Interviewer: The target is adenylate kinase from Brevundimonas, an enzyme that transfers phosphate between adenine nucleotides. The binder is a 67-residue minibinder with three helices.

The target sequence is: MNLILFGPPAAGKGTQAKRLVEERGMVQLSTGDMLRAAIASGSELGLKVKDVLARGDLVTDEIVIALIEARLPEAEAAGGAIFDGFPRTVAQAEALDLMLAKCGAKIDSVIRLKVDDAALTDRIGKRFAEQGRADDNPETFKDRLAVYNRQTAPLLPYYADQGKLTEVDGMGDIAAVAAAIDAALDA

The starting binder is: SLFEEHRATAARLPRLSDREVLFGALYLQELIEDIRELRGEAARQEALRILREVVEAHERYKAAAAQ

Backbone model:
Amino acid sequence: MNLILFGPPAAGKGTQAKRLVEERGMVQLSTGDMLRAAIASGSELGLKVKDVLARGDLVTDEIVIALIEARLPEAEAAGGAIFDGFPRTVAQAEALDLMLAKCGAKIDSVIRLKVDDAALTDRIGKRFAEQGRADDNPETFKDRLAVYNRQTAPLLPYYADQGKLTEVDGMGDIAAVAAAIDAALDA
Amino acid sequence: SLFEEHRATAARLPRLSDREVLFGALYLQELIEDIRELRGEAARQEALRILREVVEAHERYKAAAAQ
């Protein structure tokens, strides 16, 4: 099972991904974690990542896809992959689909956590006033939410046109959201 | 803001380890397209310029320390 989980900031996407890792034996393919692990390993790809960053350049989509490809056998031998942080554009989604197809794999399911943007913003604003967490700053949160919505807008029809998209209510408690995700995966 | 805090921290980074510099660069990698979407291409280029300054300052520090 190869899963993409879409969710806006503070929607609990990370909590749900962790649960799926623990309960289904899935392997989370986080772009940031894979890059950090590659650097630490000293592998050929890790040395390439290190060299690119040491020049002050950005890591390319081709390198990210190569890191995913290297992790794919492990994920397939386990409960499957959860893709996190990639793709973020249709071009990246197309490139990922091409690489997966060459490996005899595909994205099986895309789950979007639906939220009420106003209610989420209000919840975060209250938490910021009470707890002062930097990630909860209302000015920053609204901007992050706007970026998420803009980037996700073309990805949703890309996967929906393939019959892969399921939208679930992300506003419930953790258990309710988990049950909705499981229902989508088991359908 | 997080990118302004990052800039201030980066000005102090010559004393950091290789790993800390590389992981700082990875955090910018994760944020760079958000910076462009929120603040425009000029802000994106400024963030990349700061990254290159931090990397170059770190390399100069390492070269001096190796002597």
């Amino acid at each position: 099972m190869n899963l993409i989980l879409f969710g806006p900031p503070a929607a609990g996407k990370g909590t749900q991904a962790k649960r799926l890792v623990e309960e289904r034996g899935m392997v989370q393919l986080s772009t940031g974690d894979m890059l950090r692990a590659a650097i630490a390993s000293g592998s050929e790809l890790g040395l390439k990542v290190k060299d690119v960053l040491a020049r002050g350049d950005l890591v390319t989509d081709e390198i990210v896809i190569a890191l995913i490809e290297a992790r794919l056998p492990e994920a397939e031998a386990a409960g499957g992959a959860i893709f996190d942080g990639f793709p973020r554009t249709v071009a990246q989604a197309e490139a990922l689909d091409l690489m997966l197809a060459k490996c005899g794999a595909k994205i099986d399911s895309v789950i979007r956590l639906k939220v009420d943007d106003a209610a989420l913003t209000d919840r975060i604003g209250k938490r910021f006033a009470e707890q002062g967490r930097a990630d909860d700053n209302p000015e920053t949160f609204k901007d992050r939410l706007a970026v998420y919505n803009r980037q996700t807008a073309p990805l949703l029809p890309y996967y929906a046109d393939q019959g892969k998209l399921t939208e679930v209510d992300g506003m419930g408690d953790i258990a309710a959201v988990a049950a909705a995700i499981d229902a989508a995966l088991d359908a | 803001s997080l990118f302004e805090e990052h800039r201030a921290t980066a000005a102090r980074l010559p004393r950091l380890s290789d790993r800390e510099v590389l992981f700082g660069a990875l955090y910018l990698q994760e944020l760079i397209e958000d910076i462009r979407e929120l603040r425009g291409e000029a802000a994106r280029q400024e963030a990349l310029r700061i990254l290159r300054e931090v990397v170059e300052a770190h390399e100069r520090y390492k070269a001096a320390a190796a002597q």

What is the site like?

Designer: It spans helices and loops. One part, from target Leu35 to Val59, mixes hydrophobic and charged side chains. Another, from Glu139 to Gln151, is largely polar, and a separate loop supplies Arg88. All the structures and binding effects we discuss are computed, and none is measured. Each variant is compared with the baseline, meaning the best design so far.

Interviewer: Take I32F, in binder helix 2. What does Ile32 touch, and what happens to complex formation?

Designer: The starting binder has no reliable placement on the target, so none of its residues has contacts I can assign. Complex formation is predicted to be disfavoured by I32F. The variant's placement is also uncertain, which leaves the cost of the larger ring unexplained.

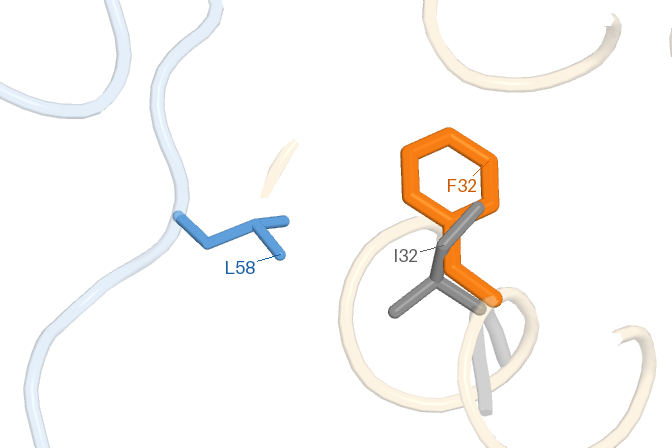
I32F near target Leu58, with the old side chain in gray, the new one in orange and the target in blue. Dashes in these pictures mark polar contacts in a single prediction; some don't hold up in repeat predictions, and the text doesn't count them.

Interviewer: E37A removes a charge from helix 2, and V54A comes with it, trimming a side chain in helix 3. Does binding rise?

Designer: No, it is predicted to fall. There is no dependable binding geometry before or after, and I cannot divide the loss between the substitutions.

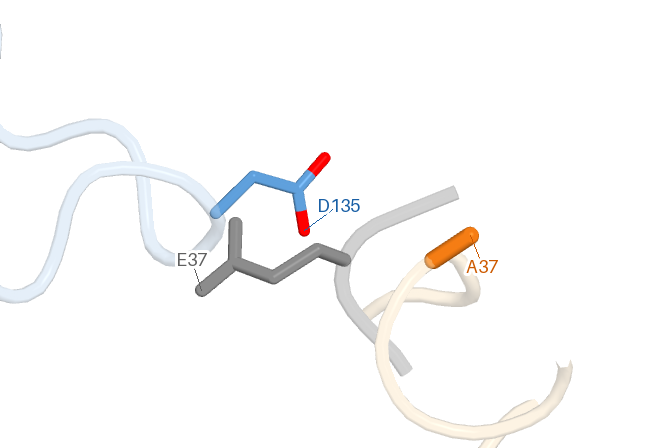
E37A near target Asp135, with the old binder laid onto the new pose.

Interviewer: How does Q29D, which swaps an amide for a shorter acid in helix 2, alter recognition of the target?

Designer: Predicted recognition worsens. Aspartate generally suits helices less well than glutamine, which might contribute, but there are no trustworthy contacts to consult.

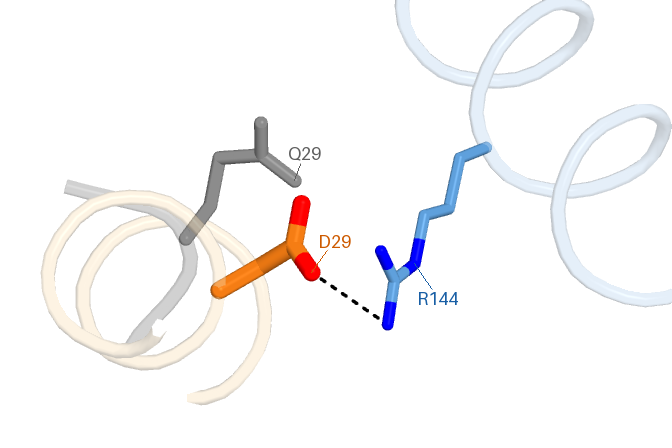
Q29D near target Arg144, with the old binder superimposed on the new pose.

Interviewer: Q29Y puts an aromatic ring at that position. What is the effect on complex formation?

Designer: It is predicted to be disfavoured, and the docking remains unresolved. Both a small acid and a large ring trail glutamine, so its length and neutral amide may matter.

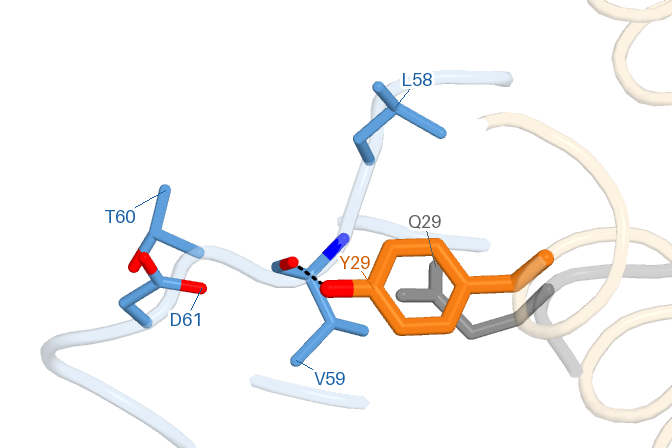
Q29Y with target Leu58, Val59, Thr60 and Asp61.

Interviewer: Does binding rise with L26Y, also in helix 2?

Designer: No, computed binding falls. Tyrosine adds bulk and a hydroxyl, but with the binder's position unsettled I cannot tie either to a contact.

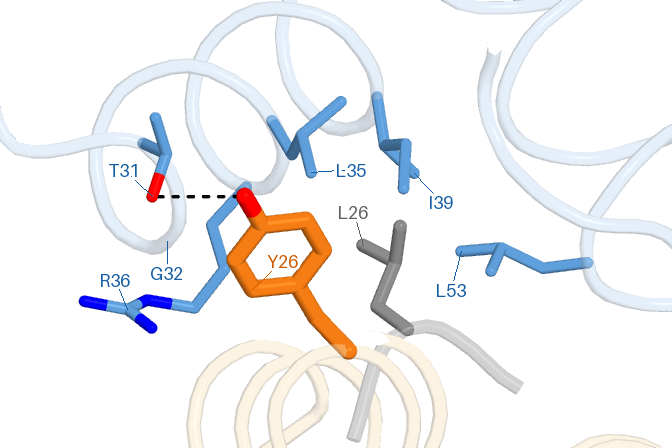
L26Y with target Thr31, Gly32, Leu35, Arg36, Ile39 and Leu53.

Interviewer: E30S replaces an acid in helix 2 with a small, neutral side chain. How does recognition respond?

Designer: It is expected to worsen, again without a reliable pose. Serine may support the helix less well, or the charge may be useful, but both are conjectures.

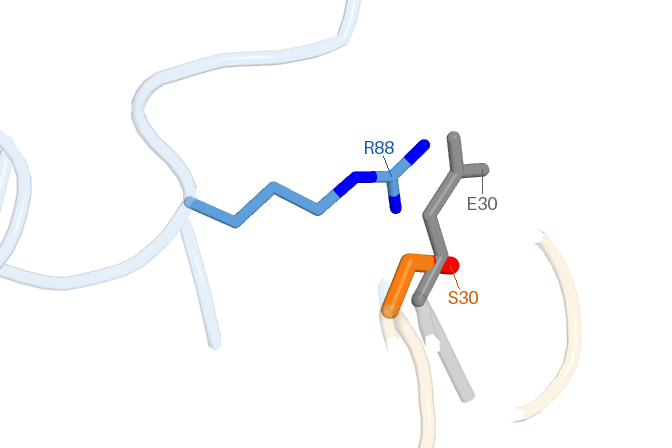
E30S near target Arg88, with the old binder overlaid on the new pose.

Interviewer: What does L38D, which makes a hydrophobic position in helix 2 acidic, do to complex formation?

Designer: The prediction is less favourable, and the arrangement stays uncertain. Aspartate is costly to bury, so it could be a poor replacement if the leucine is shielded from water.

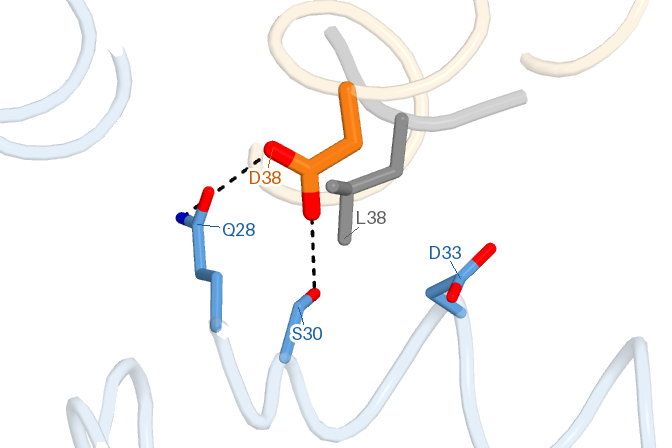
L38D near target Gln28, Ser30 and Asp33, with the old binder laid onto the new pose.

Interviewer: L26F gives binder position 26 a ring without a hydroxyl. Does binding rise?

Designer: No, it falls in the prediction, with no clear docking. Since phenylalanine and tyrosine both trail leucine, the ring's size or shape is a likelier cause than the hydroxyl. The starting design remains the baseline.

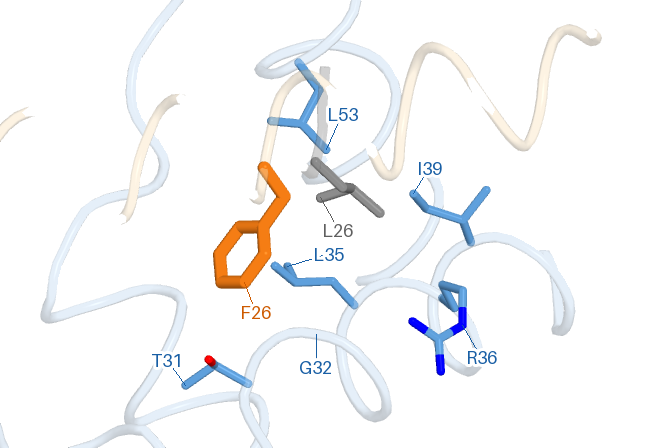
L26F with target Thr31, Gly32, Leu35, Arg36, Ile39 and Leu53.

Interviewer: Q29I and E37Y together make helix 2 more hydrophobic. How does that alter recognition?

Designer: Modelled recognition worsens. The result fits a preference for binder Gln29, but either substitution could be responsible, and the pose is too doubtful to help.

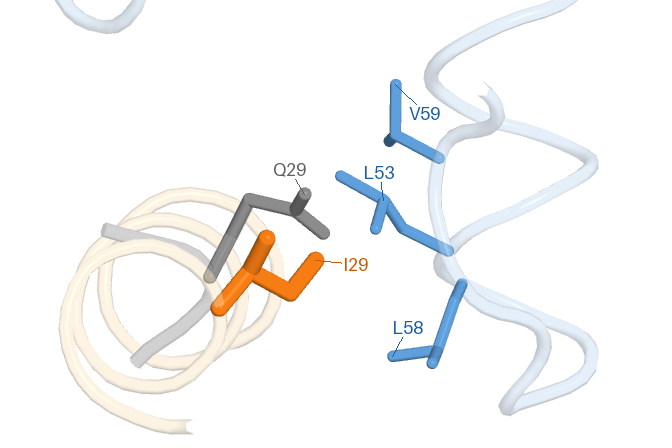
Q29I with target Leu53, Leu58 and Val59.

Interviewer: Y27D puts an acid in helix 2, while E59K reverses a charge in helix 3. What happens to complex formation?

Designer: Neither old residue has an assignable partner. Complex formation is predicted to be strongly favoured, and this variant becomes the baseline. Binder Asp27 forms a salt bridge with target Arg36, and binder Lys59 donates a hydrogen bond to the backbone of target Ala54. Tyrosine lacks the charge for the first interaction, and glutamate lacks a donor for the second. These contacts may help position the binder, though neither substitution can take the credit alone.

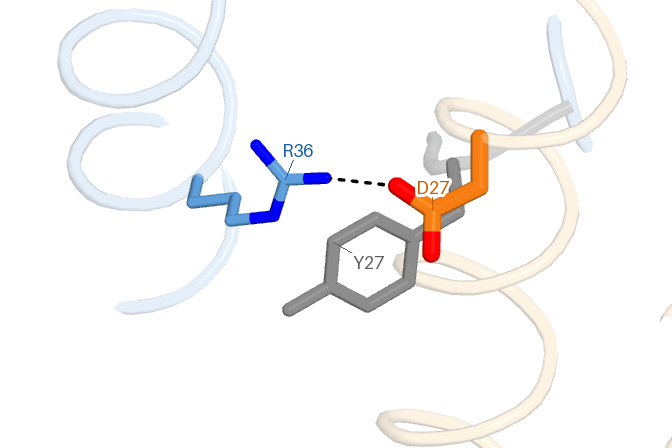
Y27D with target Arg36.

Interviewer: With both carried forward, consider F23Y in helix 2. Binder Phe23 rests against target Arg36 and Ile39. Does binding rise?

Designer: Yes, it is predicted to rise, and Tyr23 joins the baseline. The ring keeps the same partners, while binder Leu38 gains contact with target Arg150. A hydroxyl may suit the partly polar surroundings of an arginine, but the local contacts do not clearly explain the gain.

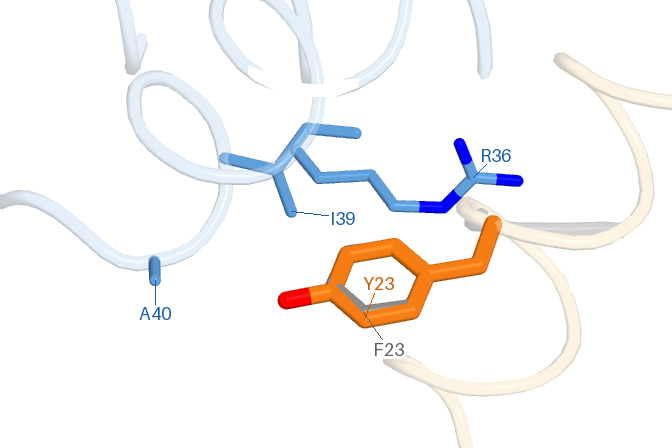
F23Y with target Arg36, Ile39 and Ala40.

Interviewer: Y23I replaces that ring, which lies against target Arg36 and Ile39, with a branched side chain. How does recognition change?

Designer: It is predicted to worsen sharply, so Tyr23 stays. Ile23 makes no lasting contact with the target, and binder Leu38 loses target Arg150. Binder Leu22, Ala25 and Leu26 pick up target Ala54, Leu53 and Arg36 respectively, without making up the loss. I infer that the position needs the reach and flat face shared by phenylalanine and tyrosine.

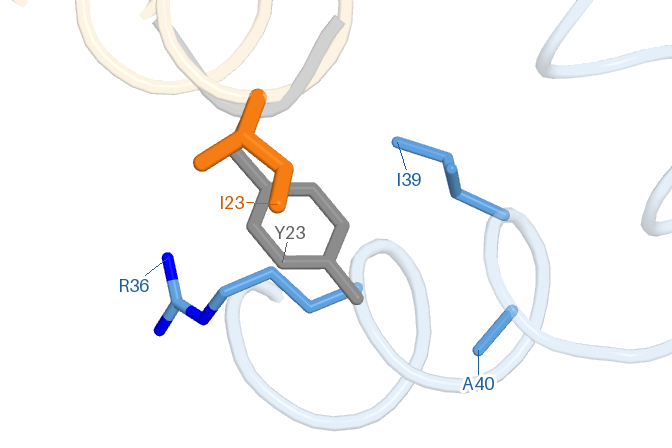
Y23I with target Arg36, Ile39 and Ala40.

Interviewer: In helix 3, binder Val55 sits against Gly56 in a target loop. What does V55H do to complex formation?

Designer: It is predicted to be disfavoured, so valine is kept. His55 hydrogen-bonds to the backbone of target Leu53 and touches Ala54, but the contact between binder Leu38 and target Arg150 disappears. The larger side chain may shift the binder. A new hydrogen bond also need not be a net gain, because its partners must give up bonds to water.

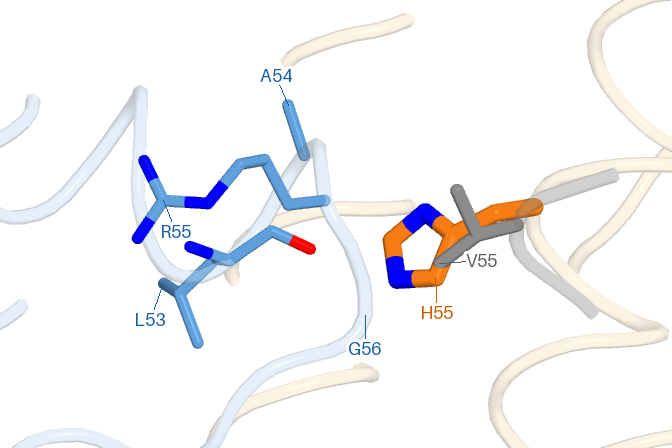
V55H with target Leu53, Ala54, Arg55 and Gly56.

Interviewer: Binder Leu2, in helix 1, nestles against target Asp143 and Arg144 and has a backbone hydrogen bond with Asp143. Does binding rise after L2Y?

Designer: No, predicted binding falls steeply, and Leu2 stays. Tyr2 finds no stable partner. Binder Glu5 loses its salt bridge to target Arg144, and binder Glu37 loses contact with target Arg150. Binder Glu4 does escape the like charge of target Glu139, and the bond from binder Lys59 to target Ala54 shows up again, but these do not compensate. The ring probably cannot fit where leucine does, unseating helix 1.

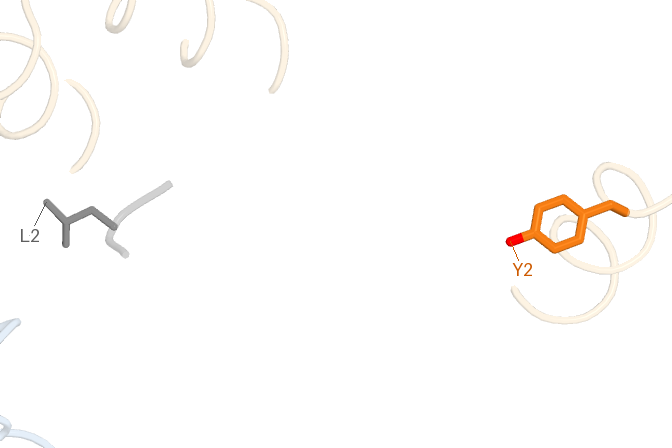
L2Y with the old binder laid onto the new pose and no target residue close enough to draw.

Interviewer: Binder Leu51, in helix 3, only grazes target Gly56 and Leu58. How does L51F alter recognition?

Designer: Predicted recognition improves, and Phe51 enters the baseline. Its ring lies against target Leu53, Gly56 and Leu58. Binder Ala25, Ile32 and Val55 also gain contacts, with target Leu53, Leu58 and Ala54 respectively. The ring plausibly fills space that leucine leaves open. The salt bridge from binder Asp27 to target Arg36 is lost, so this pose apparently does not depend on it.

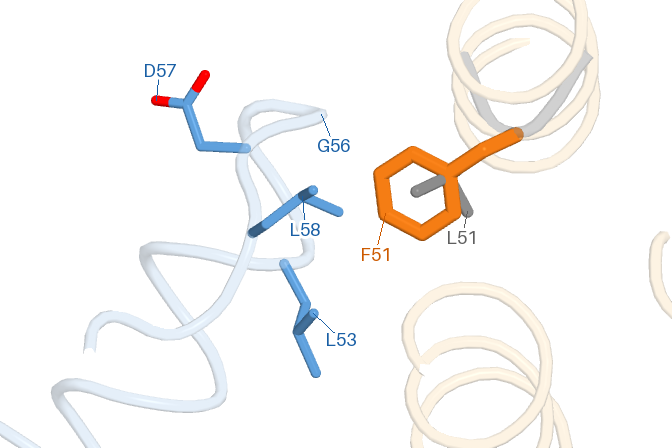
L51F with target Leu53, Gly56, Asp57 and Leu58.

Interviewer: Binder Glu5, in helix 1, has a salt bridge with target Arg144. What is the effect of E5Q on complex formation?

Designer: It is predicted to be essentially unaffected, and the baseline keeps Glu5. Gln5 hydrogen-bonds to the same arginine, which suggests that a neutral partner of similar length can stand in for the acid.

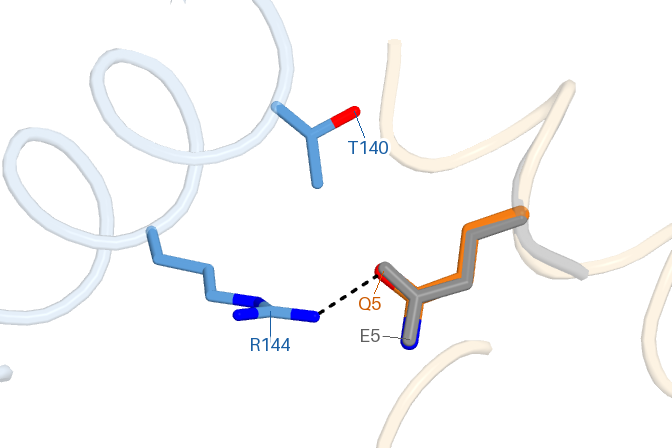
E5Q with target Thr140 and Arg144.

Interviewer: Which design ranks best overall?

Designer: The one carrying F23Y, Y27D, L51F and E59K. It is predicted to bind far better than the start, and its interface is modelled with confidence.

Its sequence is: SLFEEHRATAARLPRLSDREVLYGALDLQELIEDIRELRGEAARQEALRIFREVVEAHKRYKAAAAQ

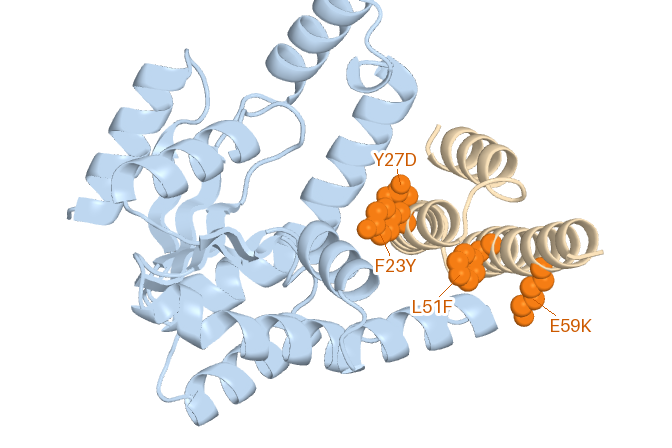
The final complex, with the target in pale blue, the binder in pale orange and the side chains that differ from the start as orange spheres.

Interviewer: What does this target want from a binder?

Designer: The predictions favour close coverage of its hydrophobic patch. That means an aromatic ring at binder position 23, preferably tyrosine, against target Arg36 and Ile39. In the final model, Tyr23 also hydrogen-bonds to that arginine's backbone. They favour phenylalanine at binder position 51, against target Leu53, Gly56 and Leu58. Binder Leu22, Ala25, Leu26, Ile32, Leu48 and Val55 add nonpolar contacts around them, and binder Gln29 bonds to the backbone of target Val59.

On the more polar side, binder Leu2 fits against target Asp143 and Arg144, while binder Glu37 and Leu38 meet target Val147 and Arg150. Opposite charges pair binder Glu33 and Asp34 with target Arg88, binder Arg39 with target Asp143, and binder Arg52 with target Asp57, although no variant tests those bridges. Binder Asp27 and Lys59 are favoured as a pair, and position 5 accepts glutamate or glutamine.

The largest predicted penalties come from isoleucine at binder position 23 and tyrosine at position 2, and histidine at 55 is also best avoided. With less structural support, the predictions argue against rings at 26, 29 and 32, aspartate at 29 or 38, and serine at 30.